# Sequence Variants of a Minibinder Against a GreA/GreB Domain Protein

The target was the transcription elongation factor GreA/GreB N-terminal domain-containing protein from Acidobacteriota.

Target sequence: MATHDKSRGMKSAYELALERLDAQGIERPHEERFSEETKRALAEARKLTESKLAELEILHRDRMQRLEDPAKRDEQDEFYRLEKERIVREGDAAVARLRDGG

Starting binder, the initial template: SEGERRRVKAQLRRDAARVREIVRSNPGLSPMLRVIAEVIIERYEELMASEEVTDEELDDFEDFFDRFMHLVSQ

Co-folded model of the target and the binder:
Amino acid sequence: MATHDKSRGMKSAYELALERLDAQGIERPHEERFSEETKRALAEARKLTESKLAELEILHRDRMQRLEDPAKRDEQDEFYRLEKERIVREGDAAVARLRDGG
Amino acid sequence: SEGERRRVKAQLRRDAARVREIVRSNPGLSPMLRVIAEVIIERYEELMASEEVTDEELDDFEDFFDRFMHLVSQ
Repeated sequence: MATHDKSRGMKSAYELALERLDAQGIERPHEERFSEETKRALAEARKLTESKLAELEILHRDRMQRLEDPAKRDEQDEFYRLEKERIVREGDAAVARLRDGG
Repeated sequence: SEGERRRVKAQLRRDAARVREIVRSNPGLSPMLRVIAEVIIERYEELMASEEVTDEELDDFEDFFDRFMHLVSQ
């Protein structure tokens, strides 16, 4: 029996994909798993990005509550949008470097 | 919080968009990678339909996505 019900946890989405490959007669990928250290680093990098986005959102909302001039509000909205994009790009780059082994 | 839920789903959406773009732009993608991409997108749709994505579900999806991206990069 290829899959024992180990029953104490759900199957990962990756494990479900491997089962689908098996069912279709397609060879599984030949890959090494990410080390636990790498997995932890990836999670930490994503959490850092989330933390930066949350902080930016708080500052943005605080400023928008105090701004009344439509032009100033437009400037703050544009700053928020661009800064959010920058934070996301930097986070994505950090994650990609960790996946590639640095 | 609502902001955290929104940002998590935005991250998932961006990841799924990258998977779809890889499949669309690579007509020669191996059958193995096509099946893996299909499962990623199916899981993404399940998570987006859910009211809230748990930390465990997010970690599982990101691990799966990272494996796919690594395989494609080789």

All structures and outcomes described here were computed, and none was measured experimentally.

## 1. E4->I + D66->S

Binder E4, in helix 1, had no stable partner, whereas D66, in helix 3, lay against target F34 and formed salt bridges with R46 and R99. E4->I + D66->S was predicted to hurt binding. S66 kept only a hydrogen bond to target R46, and binder E62 lost its bridge to that arginine. Removing a negative charge between arginines was the likelier cause, although it was not isolated.

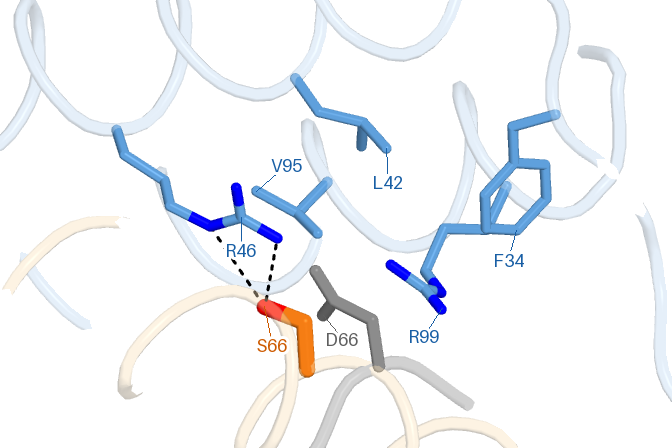
D66->S with target F34, L42, R46, V95 and R99, showing the old side chain in gray, the new in orange and target residues in blue. Only one of the repeated predictions is pictured each time, with dashes for its possible hydrogen bonds; a bond that most other predictions lack is treated as absent in the text.

## 2. V39->I + D66->N

Binder V39, which rested on target A17 and R20 from helix 2, was enlarged, and the arginine-bridging D66 became an amide. Predicted affinity fell sharply. I39 retained its partners, but N66 engaged only target R46, and the salt bridges from binder E62 to R46 and from binder R7 to E57 disappeared. A neutral mimic of aspartate seemed insufficient, though the bulkier I39 may have contributed.

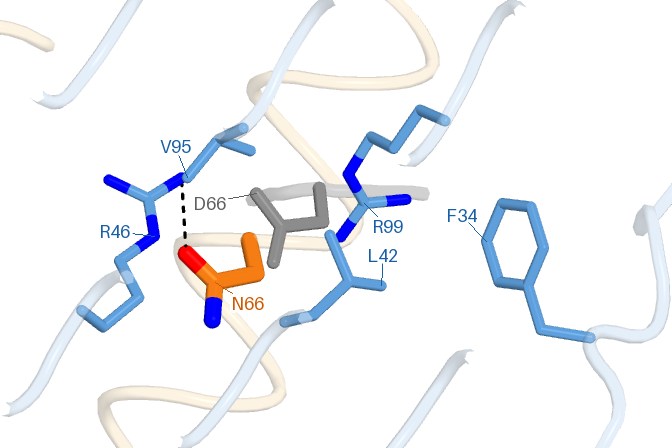
D66->N with target F34, R46 and R99.

## 3. M32->W + I36->Q

In binder helix 2, M32 nestled among target L21, I26 and P29, and I36 also touched L21. Relative to the template, M32->W + I36->Q was expected to bind far worse. The binder could not be placed reliably, leaving its contacts unknown. This hydrophobic patch may have tolerated the large indole or the polar amide poorly.

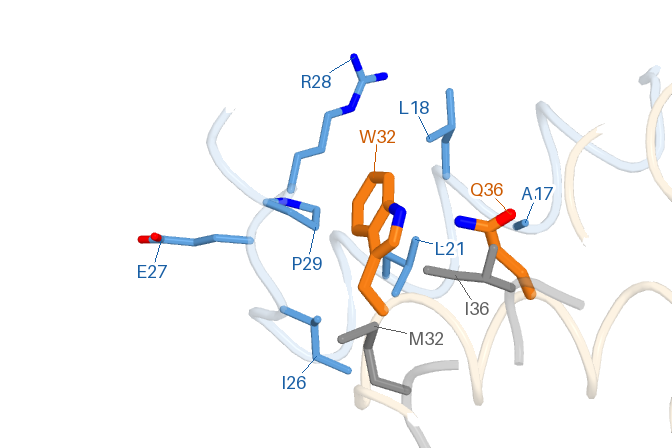
M32->W + I36->Q with target L21, I26 and P29.

## 4. R7->H + H70->D

Binder R7, in helix 1, stretched across target E50, L53 and A54 and paired with E50 and E57, while H70, in helix 3, only grazed target F34 and R99. With R7->H + H70->D introduced, modelled binding was impaired. D70 gained a salt bridge to target R99, but H7 held no lasting contact and binder E62 left R46. Histidine probably lacked the reach and charge that suited the acidic patch.

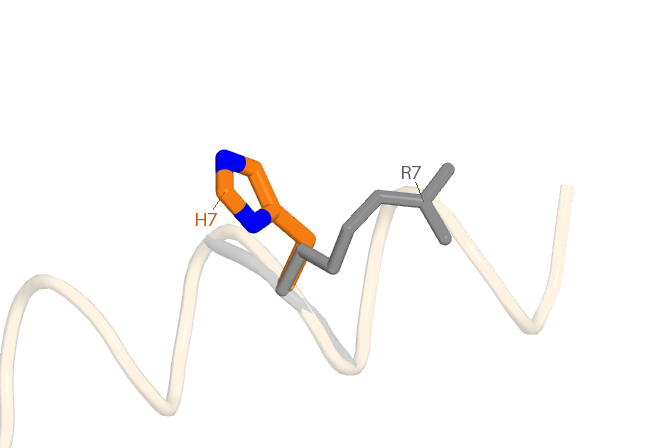
R7->H, with the old binder laid onto the new pose and no target residue near enough to draw.

## 5. D66->E

This mutation lengthened the binder acid lying among target F34, R46 and R99 by one methylene. The variant was computed to bind less strongly than the template. E66 bridged only to R99, giving up R46 and F34. Because charge was conserved, the site appeared to depend on the shorter geometry of aspartate as well.

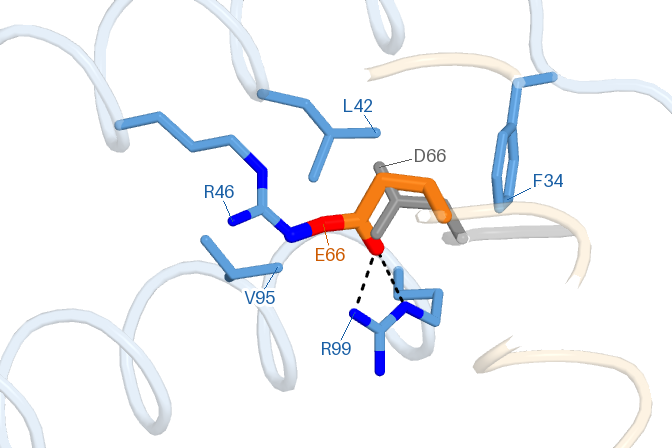
D66->E with target F34, R46 and R99.

## 6. S50->L

Binder S50 sat in a loop with no consistent target contact. In the predictions, the S50->L mutant looked like an improvement, and it became the template. L50 made no consistent contact in this model either, so the contacts did not explain the gain.

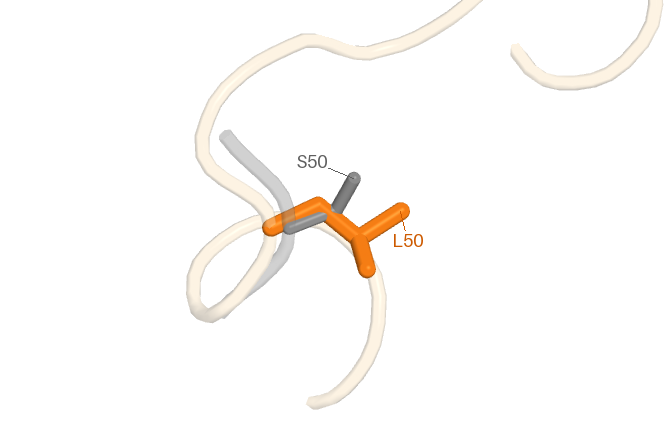
S50->L, with no target residue near enough to draw.

## 7. E62->D + D66->E

In binder helix 3, E62 paired with target R46, which it shared with D66. Shortening the first acid and lengthening the second was predicted to hurt binding severely. Both kept their salt bridges, but E66 again lacked target F34. Helix 1 also changed partners: binder R7 lost target E50 and L53, while binder Q11 and R14 reached E50 and binder D15 reached R46. Preserving these ion pairs apparently did not preserve the overall fit.

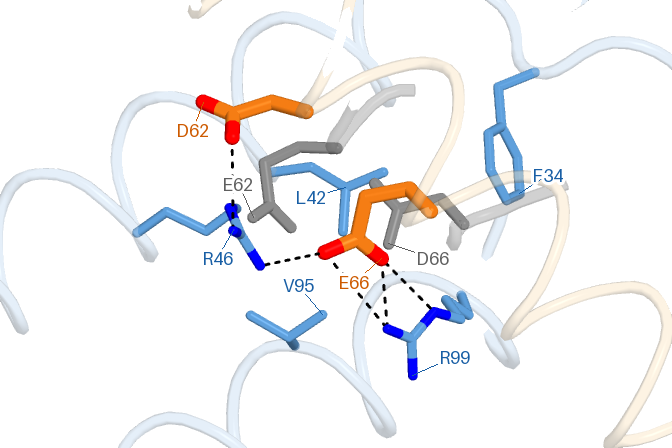
E62->D + D66->E with target F34, R46 and R99.

## 8. Q11->I + E42->K

Binder Q11, in helix 1, brushed target R46, and E42, in helix 2, formed a salt bridge with target R20. With both mutations, computed affinity worsened. I11 leaned on target E50 and new contacts appeared at target H4, but K42 found no partner and binder R7 slipped off L53. Reversing the charge beside R20 plausibly outweighed the additions, although the mutations were not separated.

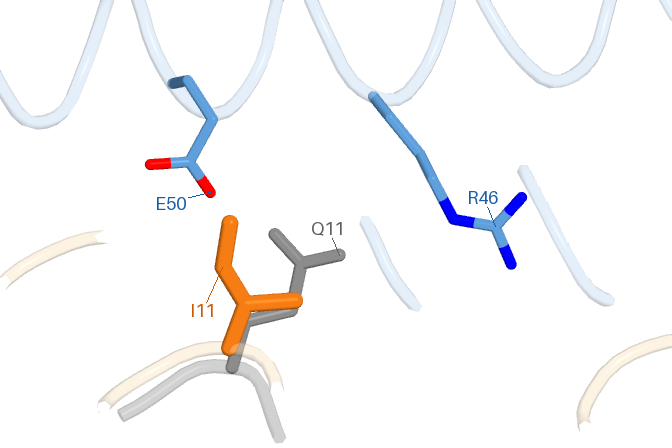
Q11->I with target R46 and E50.

## 9. R14->A

Binder R14, in helix 1, lay against target V88. Compared with the template, R14->A was expected to bind much more weakly. Alanine made no stable contact. The penalty was large for so modest a visible loss, suggesting that the arginine's charge might also have complemented nearby target acids.

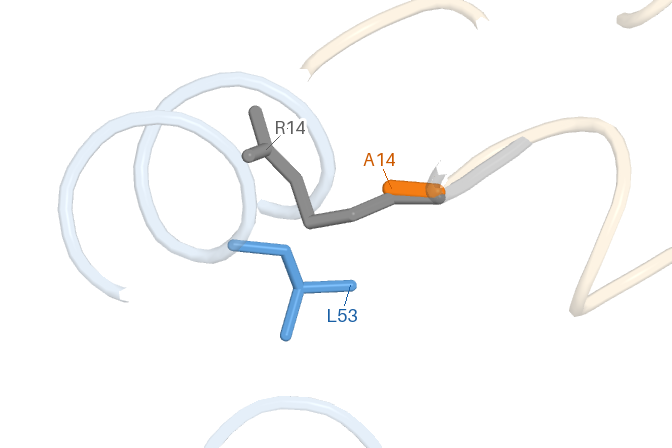
R14->A with target L53, the old binder laid onto the new pose.

## 10. E4->R + F64->L

Binder E4 only skimmed target E50, whereas F64, in helix 3, covered target A13, Y14 and A17. Introducing E4->R + F64->L improved modelled binding, and both mutations were carried forward. R4 remained peripheral and L64 kept the same partners. In helix 2, binder V39 gained target L16, and binder R43 gained A13 and a hydrogen bond to the K11 backbone, while binder M32 lost I26 and I36 lost L21. The smaller leucine may have let helix 2 settle differently, and R4 may have eased repulsion near E50.

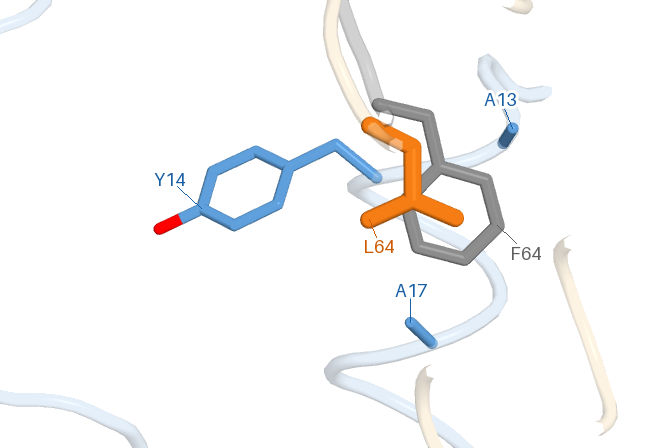
F64->L with target A13, Y14 and A17.

## 11. R7->K + L64->F

Binder R7, paired with target E50 and E57, became lysine, and L64, on target A13, Y14 and A17, reverted to phenylalanine. The variant was predicted to bind far less strongly than the template. K7 held no contact despite its charge, and the previous changes in helix 2 largely reversed. Loss of the guanidinium group and the return of the bulkier ring could both have contributed.

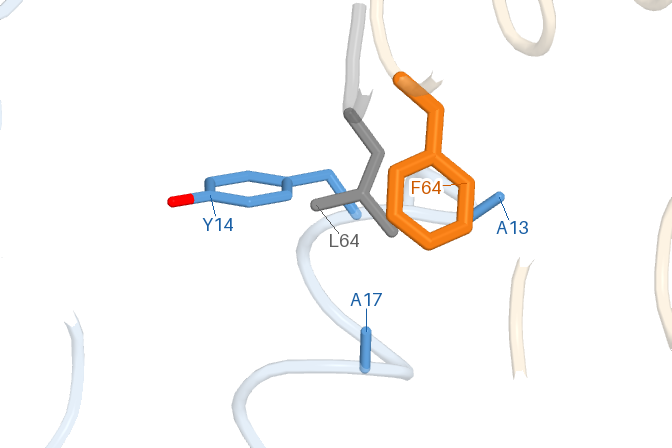
L64->F with target A13, Y14 and A17.

## 12. R43->W

Binder R43 touched target A13 and donated a hydrogen bond to the K11 backbone. The R43->W mutant looked about level in predicted binding and was not retained. Tryptophan lay on target R8 and L16, while binder V39 lost L16. New packing seemed to offset the contacts given up.

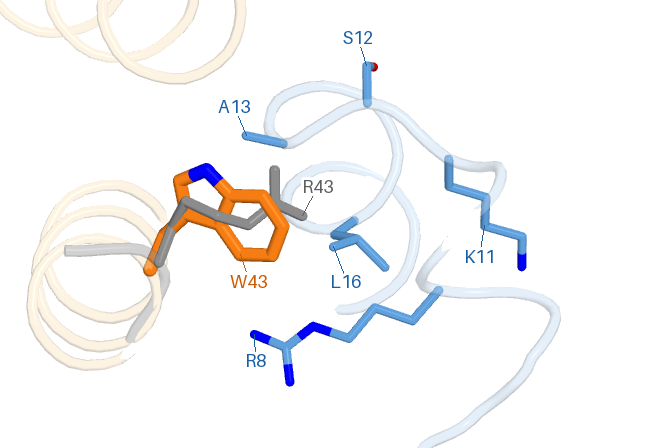
R43->W with target R8, K11, A13 and L16.

## 13. R7->E

This mutation reversed the charge of the binder residue spanning target E50, L53, A54 and E57. It was computed to hurt binding. E7 abandoned that patch for a salt bridge with target K84, while binder R4 paired with E50. As with histidine and lysine, the substitute apparently could not reproduce arginine's combination of packing and ion pairing.

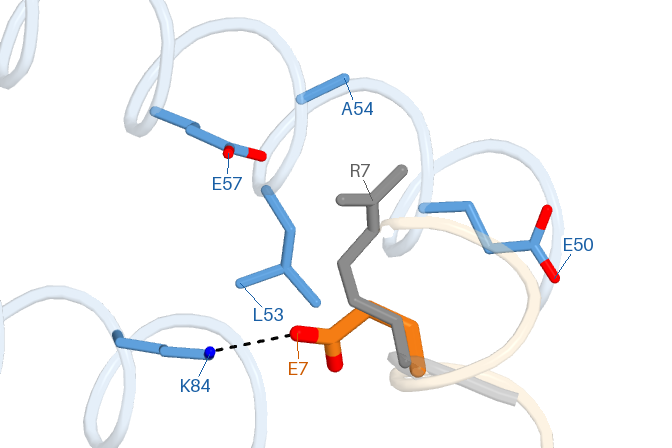
R7->E with target E50, L53, A54, E57 and K84.

## 14. E62->Y + R67->Y

In helix 3, binder E62 was paired with target R46, and R67 touched target Y14 and F34 close to the similarly charged K39. With tyrosine at both positions, predicted affinity improved, and the variant became the template. Y62 lay against R46 without a salt bridge. Y67 contacted target Y14, P29, E31 and R33 and hydrogen-bonded to the E31 backbone, while binder D63 paired with K39. Broader packing and relief of repulsion offered a likely explanation, though neither mutation was examined alone.

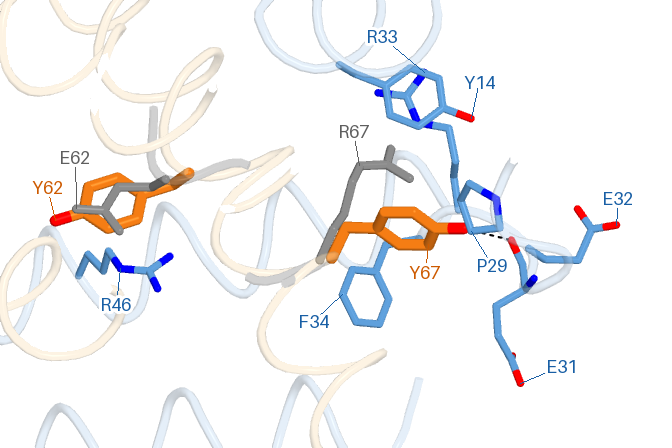
E62->Y + R67->Y with target Y14, P29, E31, R33, F34 and R46.

## 15. P31->I + Y62->W

Binder P31, in helix 2, scarcely reached target I26, and Y62 rested on target R46. Relative to the template, P31->I + Y62->W was expected to bind about equally and was not kept. Binder I31 and M32 engaged I26 and W62 stayed on R46, while binder R7 lost its packing on E50. The added hydrophobic surface seemed to bring no net benefit.

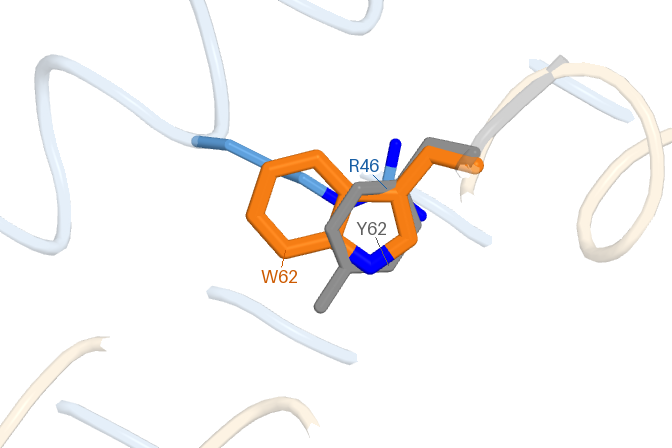
Y62->W with target R46.

## 16. E56->Q

Binder E56, in helix 3, made only glancing contact with target K6. Introducing E56->Q left modelled binding essentially unchanged, and the template stood. Q56 had no stable partner, consistent with a peripheral position where charge mattered little.

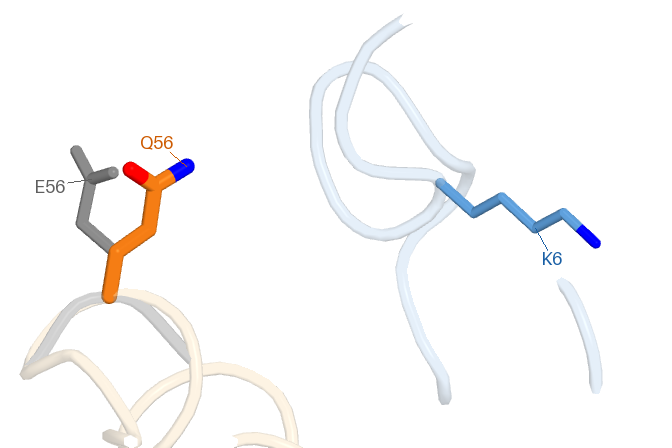
E56->Q with target K6.

## The best design and what the predictions favored

The best design carried E4->R + S50->L + E62->Y + F64->L + R67->Y. Its interface was modelled with confidence, and it was predicted to bind far better than the starting binder.

Final sequence: SEGRRRRVKAQLRRDAARVREIVRSNPGLSPMLRVIAEVIIERYEELMALEEVTDEELDDFYDLFDYFMHLVSQ

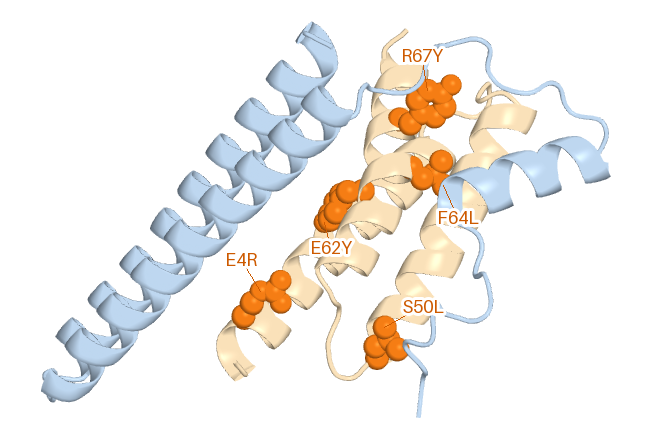
The final complex, with the target in pale blue, the binder in pale orange and side chains differing from the start as orange spheres.

The predictions favored charged side chains of particular shapes: arginine at binder position 7 against target E50 and E57, arginine at 14 beside target V88, and aspartate at 66 among target F34, R46 and R99. Every variant that altered one of these ranked lower, even those conserving charge. An acid at binder position 42, facing target R20, had weaker support from a paired mutation.

Hydrophobic binder residues M32, V35, V39 and L64 covered the target surface from A13 to P29. Leucine at 64 and tyrosine at 67 were each favored as part of a pair, and leucine at 50, which touched target A2 and H4 in the final model, was favored alone. Binder positions 31, 43, 56 and 62 appeared more permissive. The predictions argued against replacing R7, R14 or D66, against combining a bulky residue at 32 with a polar one at 36 and, more tentatively, against placing positive charge beside target R20 or K39.